Nanobody variants against a cyanobacterial helix-turn-helix regulator

One aspartate stands out on this helix-turn-helix transcriptional regulator from Cyanobacteriota. It sits on a helix among leucines and a valine, where a loop of the starting nanobody gathers around it with hydrogen bonds.

Target sequence: MEMIEKINYENRAKIFTALSDPTRLRLVDLLLSTDEISCSEIAEQLDISLSLSCHHLKVLTEAGLAKNYKKGQTRYYSLDRTILNSTLESLNSLIR

Starting nanobody: QVQLQESGGGLVQPGSSLRLSCAASGFTFGDYMMAWVRQAPGKGPEWVSSIGIIFGSTWYATSVKGRFSISRDNPSKTLYLQMNSLRPEDSAVYYCARSELPGSLSGIDYRGQGTQVTVSS

Co-folded model of the target and the binder:
Amino acid sequence: MEMIEKINYENRAKIFTALSDPTRLRLVDLLLSTDEISCSEIAEQLDISLSLSCHHLKVLTEAGLAKNYKKGQTRYYSLDRTILNSTLESLNSLIR
Amino acid sequence: QVQLQESGGGLVQPGSSLRLSCAASGFTFGDYMMAWVRQAPGKGPEWVSSIGIIFGSTWYATSVKGRFSISRDNPSKTLYLQMNSLRPEDSAVYYCARSELPGSLSGIDYRGQGTQVTVSS
């Protein structure tokens, strides 16, 4: 119980750190609206460089907010909705 | 049943403003990206603007950026398009749409009946 709560706070802190960037907030909105999307498609949608797009996706992935997988030669990303939803719901219930 | 009903169109002079509204029902409005699409007579549909789900991120076609502003009010299940500095080339039927991807017509799964905007001197 206590170890699980400590892990949850550490994971929660990583999530908020990953969300503390205006471009990454736009990226999360985009990932919420689509099933899967590539770094290059994200770069086009956000009007940013490919390298910056992939950097932001790496930050989200390392925080556990995004997943990636390969289809052919292209790497696709999607949102881990379970982790995001549980984080936001826990805050919403406390504020209420 | 997904329903989208646009309103607020009309005949205006160049330089005028209009605010379009779209009433949504039949789905959880706050869970979806929303968009405006327009279609002028004899032309194909054109994506205009999209608005995101949680953080209110916005996207605009280059032809309207700086003049149009998309917004949403999730409690009232309403999508808006504020159109300022209207030009004759903005004349079209404007459709409210539910979408998956900004800038893509192929990501639209539902749209309304449309509201006519005519900009003429």

Numbering runs sequentially along each chain, with no antibody scheme, and the aspartate is the target's Asp29. The binder's CDR2 loop hydrogen-bonds to it through the backbone from Ile53 to Ser57, while laying side chains against target Leu25, Val28 and Leu32. CDR1 touches target Ser33, and CDR3 reaches target Leu30, Ser33 and Gln45.

Every structure and outcome here comes from computer prediction, with nothing measured at the bench. Each mutant is built on the current lead, the best design so far, and compared with it.

1. Problem: What does F55I do in CDR2? Solution: The mutant is a poorer predicted binder. The binder's Phe55 lies against target Leu25, Val28 and Asp29, whereas with isoleucine the nanobody cannot be placed reliably. Both side chains are hydrophobic, so the reach or flat shape of the ring may be what suits this patch.

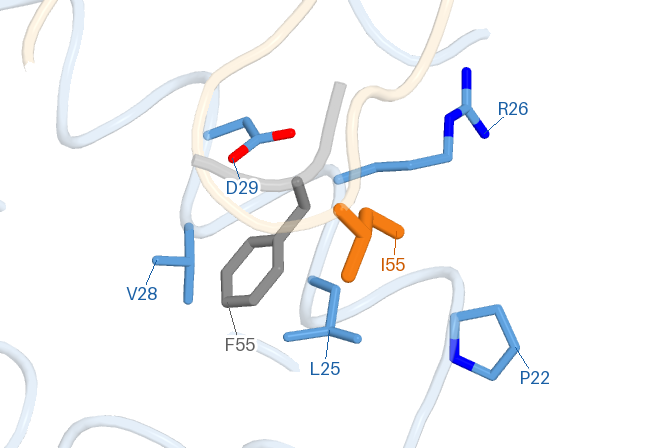
F55I, with the old side chain in gray, the new one in orange, and target residues including Leu25, Val28 and Asp29 in blue. Here and below, any dashes link polar atoms that lie close in one sampled model; a bond that most other predictions lack is treated as absent in the text.

2. Problem: How does a charge reversal in CDR3, E100K, fare? Solution: It ranks better and becomes the current lead. Glutamate and lysine both hydrogen-bond to target Ser33 through their backbone, so direct contacts do not explain the gain. A positive charge plausibly sits more comfortably near acidic target residues such as Asp35.

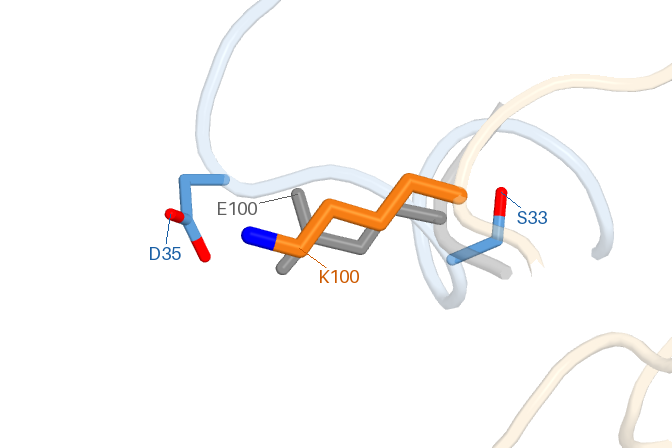
E100K beside target Ser33 and Asp35.

3. Problem: Does the kind of positive group matter, as in K100R? Solution: The mutant ranks about the same, and Lys100 stays. Arginine keeps both the charge and the backbone hydrogen bond to target Ser33, and its broader guanidinium group finds no new partner.

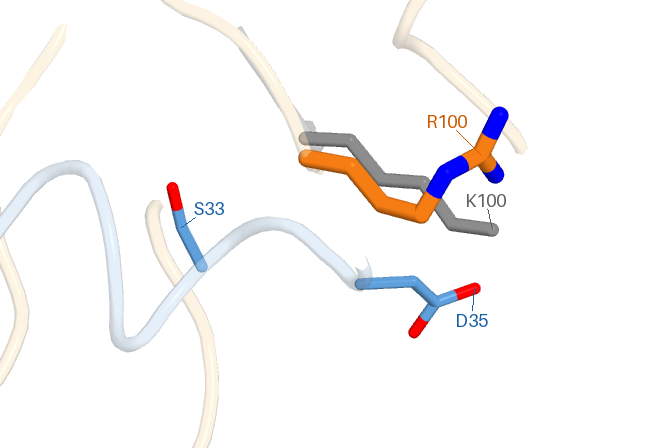
K100R with target Ser33 and Asp35.

4. Problem: What happens when G103R gives a CDR3 glycine a long side chain? Solution: The substitution is predicted to improve binding and is carried forward. Gly103 has no consistent contact with the target, while Arg103 rests against target Gln45 and hydrogen-bonds to it through the binder backbone. The target's nearby Glu44 and Asp47 may also welcome the charge, though no salt bridge appears.

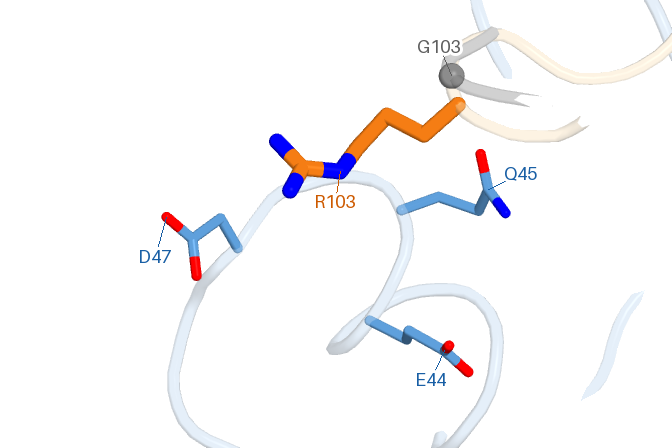
G103R near target Glu44, Gln45 and Asp47.

5. Problem: How does CDR1 respond to M33D? Solution: The change is computed to be strongly unfavorable. The binder's Met33 leans on the target's Ser33, and with aspartate no dependable model of the complex emerges. A short carboxylate probably gives up that packing while bringing negative charge toward target Asp29.

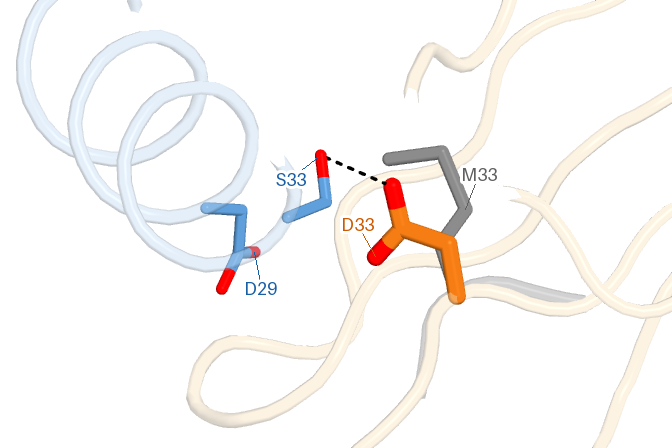
The binder's M33D with target Asp29 and Ser33.

6. Problem: What comes of exchanging a CDR3 proline for a flexible residue, P102M? Solution: The mutant ranks far worse. Pro102 nestles against target Leu30 and Gln45. Met102 keeps Leu30, trades the packing on Gln45 for Asp29, and makes a backbone hydrogen bond to Gln45. These contacts hardly explain so large a drop, which may instead reflect the loss of a ring that holds the loop in shape.

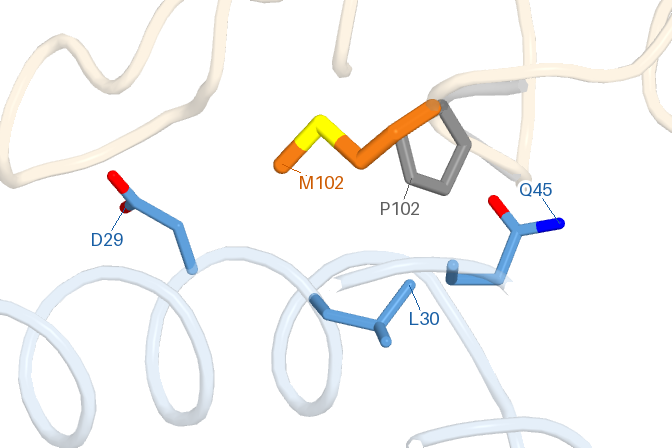
P102M among target Asp29, Leu30 and Gln45.

7. Problem: What is the effect of adding a methyl group to CDR2 with G52A? Solution: It is expected to hurt. Gly52 only grazes target Asp29. Alanine presses against it, and the binder's neighboring Ile53 loses its backbone hydrogen bond to that aspartate. The added contact seems to be crowding, enough to nudge the loop out of position.

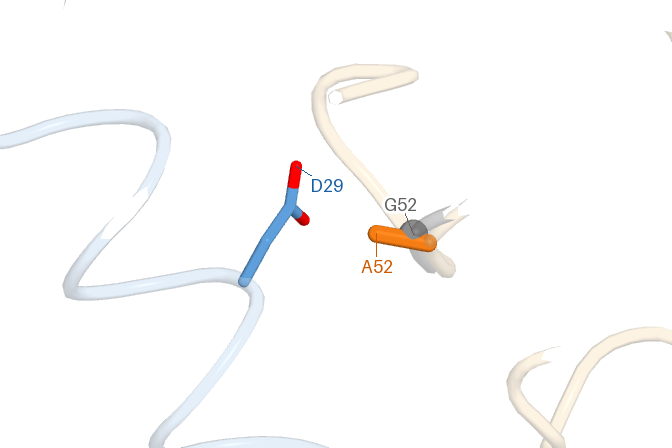
G52A next to target Asp29.

8. Problem: How does an acidic residue do in place of the proline, P102E? Solution: This is a much poorer predicted binder. Pro102's fit against target Leu30 and Gln45 gives way to a complex too uncertain to interpret. Like methionine, glutamate removes the ring's restraint on the backbone, and it may pay an extra price for placing a charge beside a leucine.

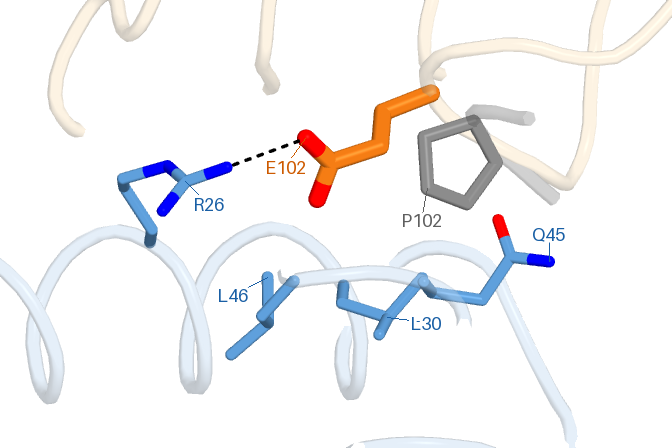
P102E with target Arg26, Leu30, Gln45 and Leu46.

9. Problem: What does K100R do now that the binder carries Arg103? Solution: The ranking is again essentially unchanged, so the current lead keeps Lys100. Either residue makes the backbone hydrogen bond to target Ser33, and the two basic side chains look interchangeable in both settings.

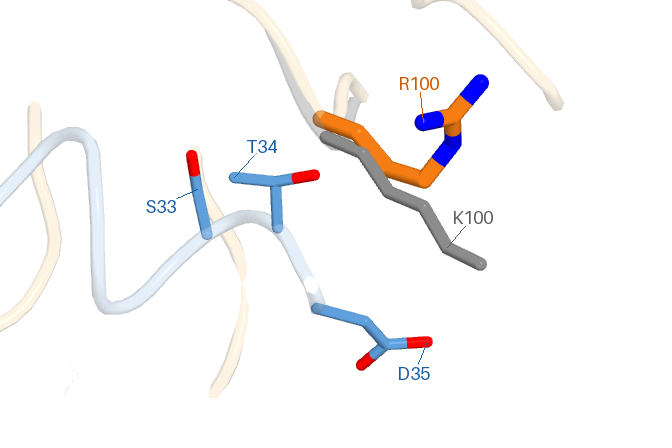
K100R alongside target Ser33, Thr34 and Asp35.

10. Problem: What if one side chain grows and another shrinks, in I53W+L101A? Solution: The pair is predicted to impair binding severely. In the current lead, Ile53 of CDR2 touches target Leu32 and Ser33, and Leu101 of CDR3 touches target Gln45. The mutant has no trustworthy placement. Tryptophan may be too bulky or alanine too small, but their effects cannot be separated.

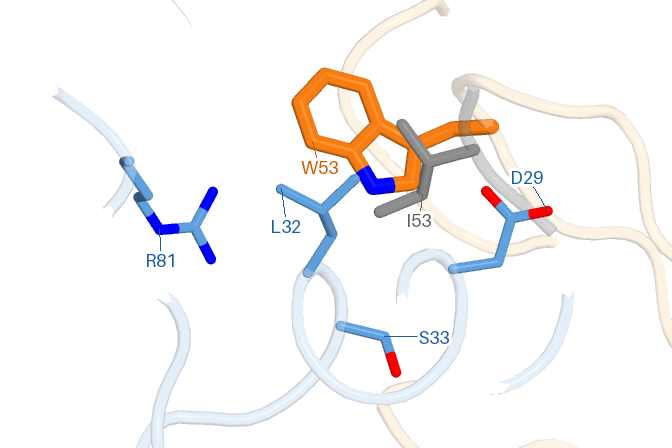
I53W with target Asp29, Leu32, Ser33 and Arg81.

11. Problem: How does G52K, a positive charge close to target Asp29, turn out? Solution: It ranks far worse. Glycine's light touch on the aspartate is replaced by a complex that cannot be modelled with confidence. Opposite charges attract only usefully when there is room for them, and the alanine result suggests there is very little here.

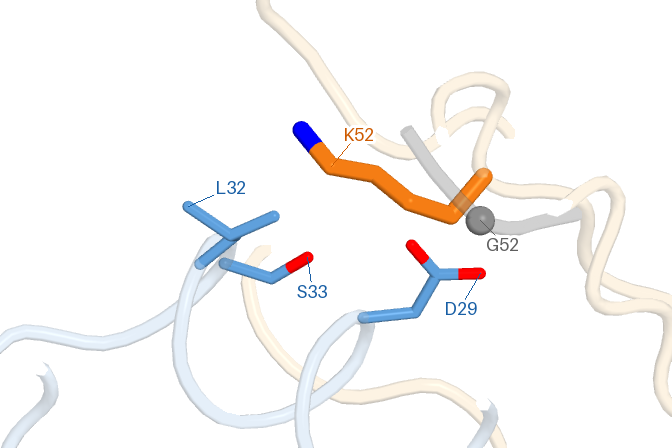
G52K near target Asp29, Leu32 and Ser33.

12. Problem: What follows from swapping one aromatic ring for another, F55H? Solution: The swap is computed to be highly unfavorable. His55 still meets target Leu25 but loses phenylalanine's contacts with Val28 and Asp29. Further along the binder, Gly56 drops its backbone hydrogen bond to Asp29, and Ser57 comes away from target Arg26. A smaller, more polar ring apparently anchors the whole loop less well.

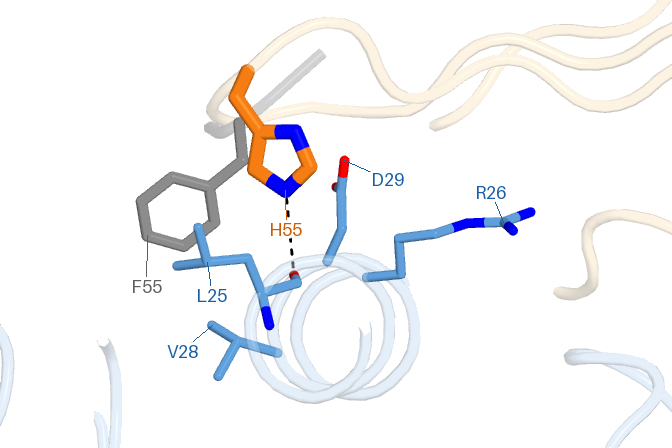
F55H with target Leu25, Arg26, Val28 and Asp29.

13. Problem: How does R103F, large but uncharged, compare? Solution: It is expected to hurt a great deal. Phe103 keeps arginine's packing and backbone hydrogen bond with target Gln45, so the contacts leave the drop unexplained. One reading is that a polar surface flanked by target Glu44 and Asp47 prefers a positive charge to an oily ring.

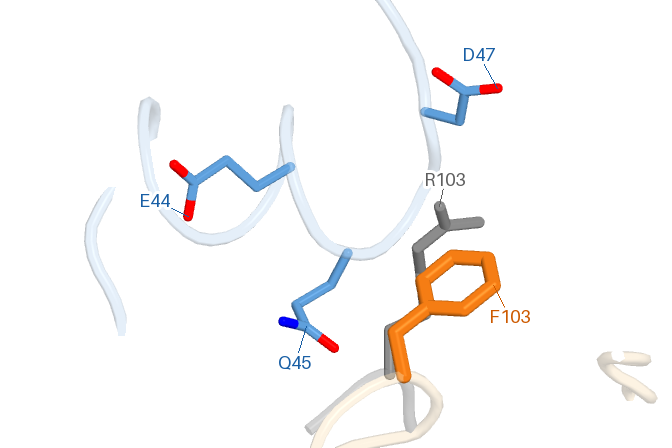
R103F beside target Glu44, Gln45 and Asp47.

14. Problem: What happens when G56L+S104G removes a glycine from CDR2 and adds one to CDR3? Solution: The mutant is a better predicted binder, and both substitutions enter the current lead. Leu56 retains glycine's backbone hydrogen bond to target Asp29 without new packing. Ser104 only brushes target Gln45, and Gly104 has no persistent contact. The gain may come from loop shape, since the contacts do not account for it, and neither substitution can be credited alone.

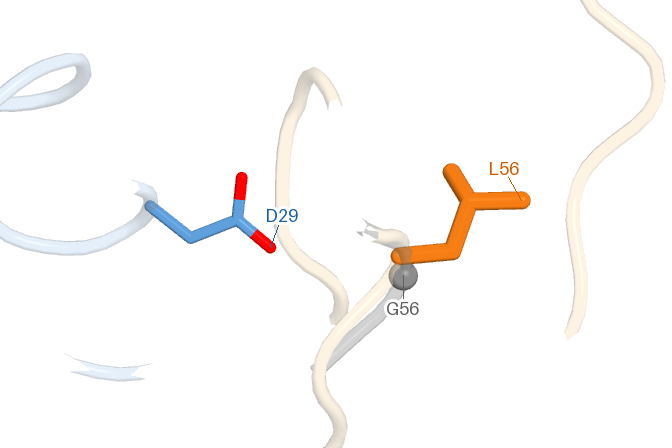
G56L beside target Asp29.

15. Problem: Where does F55M+K100V land? Solution: It ranks far worse. Met55 touches target Leu25, Val28 and Asp29 just as phenylalanine does, and both positions keep their backbone hydrogen bonds, to Asp29 and Ser33 respectively. The contacts therefore offer no explanation. Losing the rigid ring, the positive charge or both could be responsible.

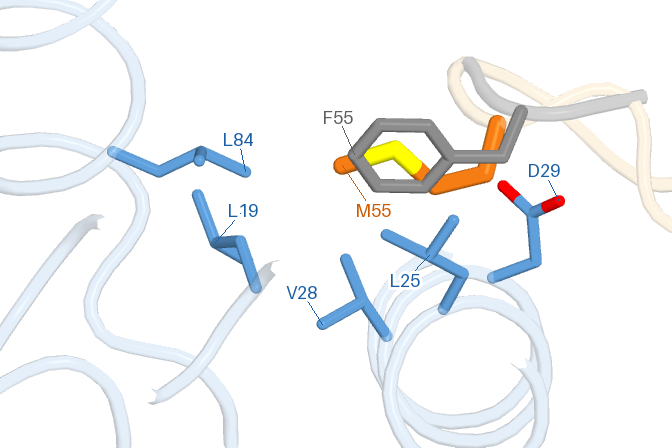
F55M among target Leu19, Leu25, Val28, Asp29 and Leu84.

16. Problem: With Gly104 next door in the binder, what does the reversion R103G do? Solution: It is predicted to impair binding. In the current lead, Arg103 lies along target Gln45 and also hydrogen-bonds to that residue's backbone. Glycine keeps only the bond from its own backbone, and the binder's Leu101 loses contact with Gln45 too. Arginine's contacts seem to outweigh its closeness to the target's similarly charged Arg26.

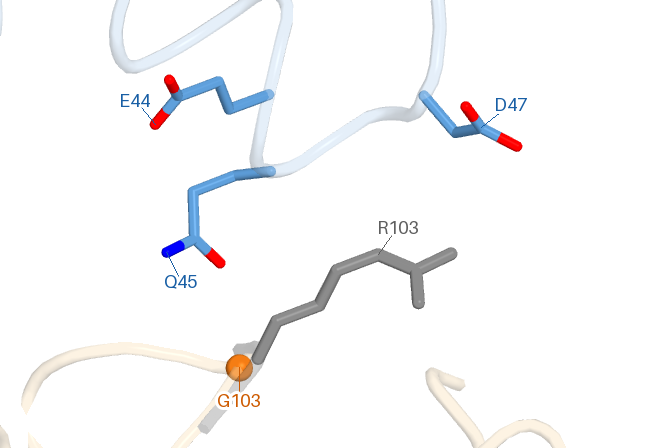
R103G with target Glu44, Gln45 and Asp47.

17. Problem: How does CDR2 take a small polar residue, I53S? Solution: The mutant ranks about level with the current lead, which retains Ile53. Isoleucine packs against target Leu32 and Ser33 and makes a backbone hydrogen bond to Asp29, while serine merely skims Asp29 and Leu32. Those interactions apparently contribute less than their presence suggests.

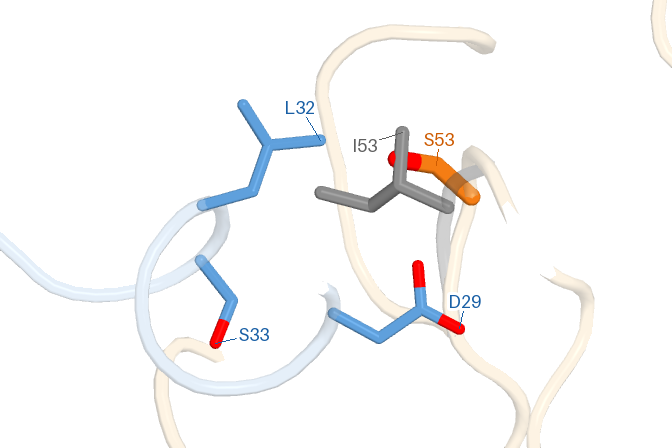
I53S near target Asp29, Leu32 and Ser33.

18. Problem: What is the result of introducing a ring with G52H? Solution: The mutant is a far poorer predicted binder. Where Gly52 just reaches target Asp29, histidine leaves the nanobody without a credible position on the target. Alanine, lysine and histidine differ chemically yet all rank below glycine, which points to lack of space.

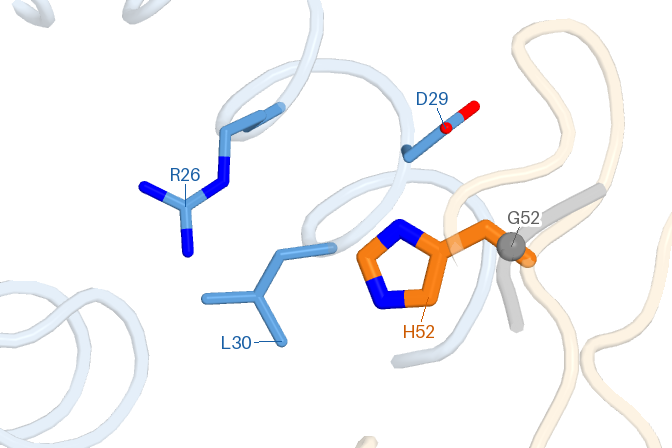
G52H with target Arg26, Asp29 and Leu30.

19. Problem: What does histidine do further along CDR2, in I54H? Solution: It is computed to be very unfavorable. The backbone hydrogen bond to target Asp29 survives, but the side chain moves from target Leu32 to Leu88. A polar ring is probably a poor replacement for a branched hydrocarbon among these leucines.

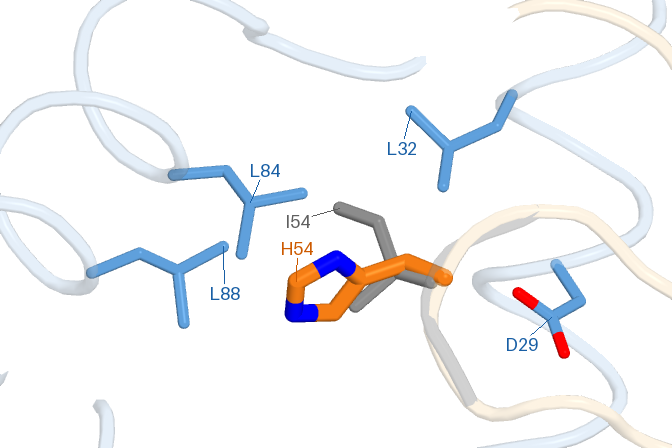
I54H among target Asp29, Leu32, Leu84 and Leu88.

The best design overall is mutant 14, which carries G56L+E100K+G103R+S104G. It ranks far better than the starting nanobody, and its interface is predicted with moderate confidence.

Final sequence: QVQLQESGGGLVQPGSSLRLSCAASGFTFGDYMMAWVRQAPGKGPEWVSSIGIIFLSTWYATSVKGRFSISRDNPSKTLYLQMNSLRPEDSAVYYCARSKLPRGLSGIDYRGQGTQVTVSS

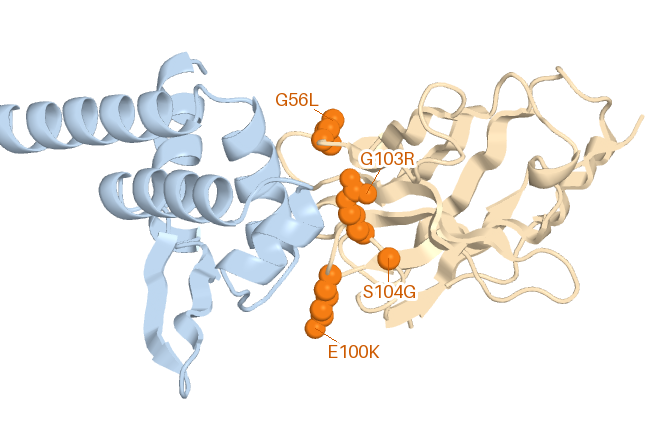
The whole final complex, with the target in pale blue, the binder in pale orange, and side chains that differ from the start as orange spheres.

The predictions favor a binder whose CDR2 backbone cradles target Asp29, joined by the side chain of Ser57. That arrangement does best with glycine at binder position 52 and with hydrophobic anchors: Ile54 on target Leu32, and Phe55 on target Leu25 and Val28. Binder position 53 is more forgiving, at least toward serine. In CDR1, Met33 is much preferred to aspartate.

In CDR3, the predictions favor Pro102 against target Leu30 and Gln45, Arg103 along Gln45, and lysine or arginine at position 100. The binder's Leu56 and Gly104 are supported only as a pair. The changes to avoid are added bulk at 52, histidine at 54 or 55, isoleucine at 55, acidic residues at 33, 100 or 102, and giving up Pro102 or Arg103, even for a residue that appears to make similar contacts.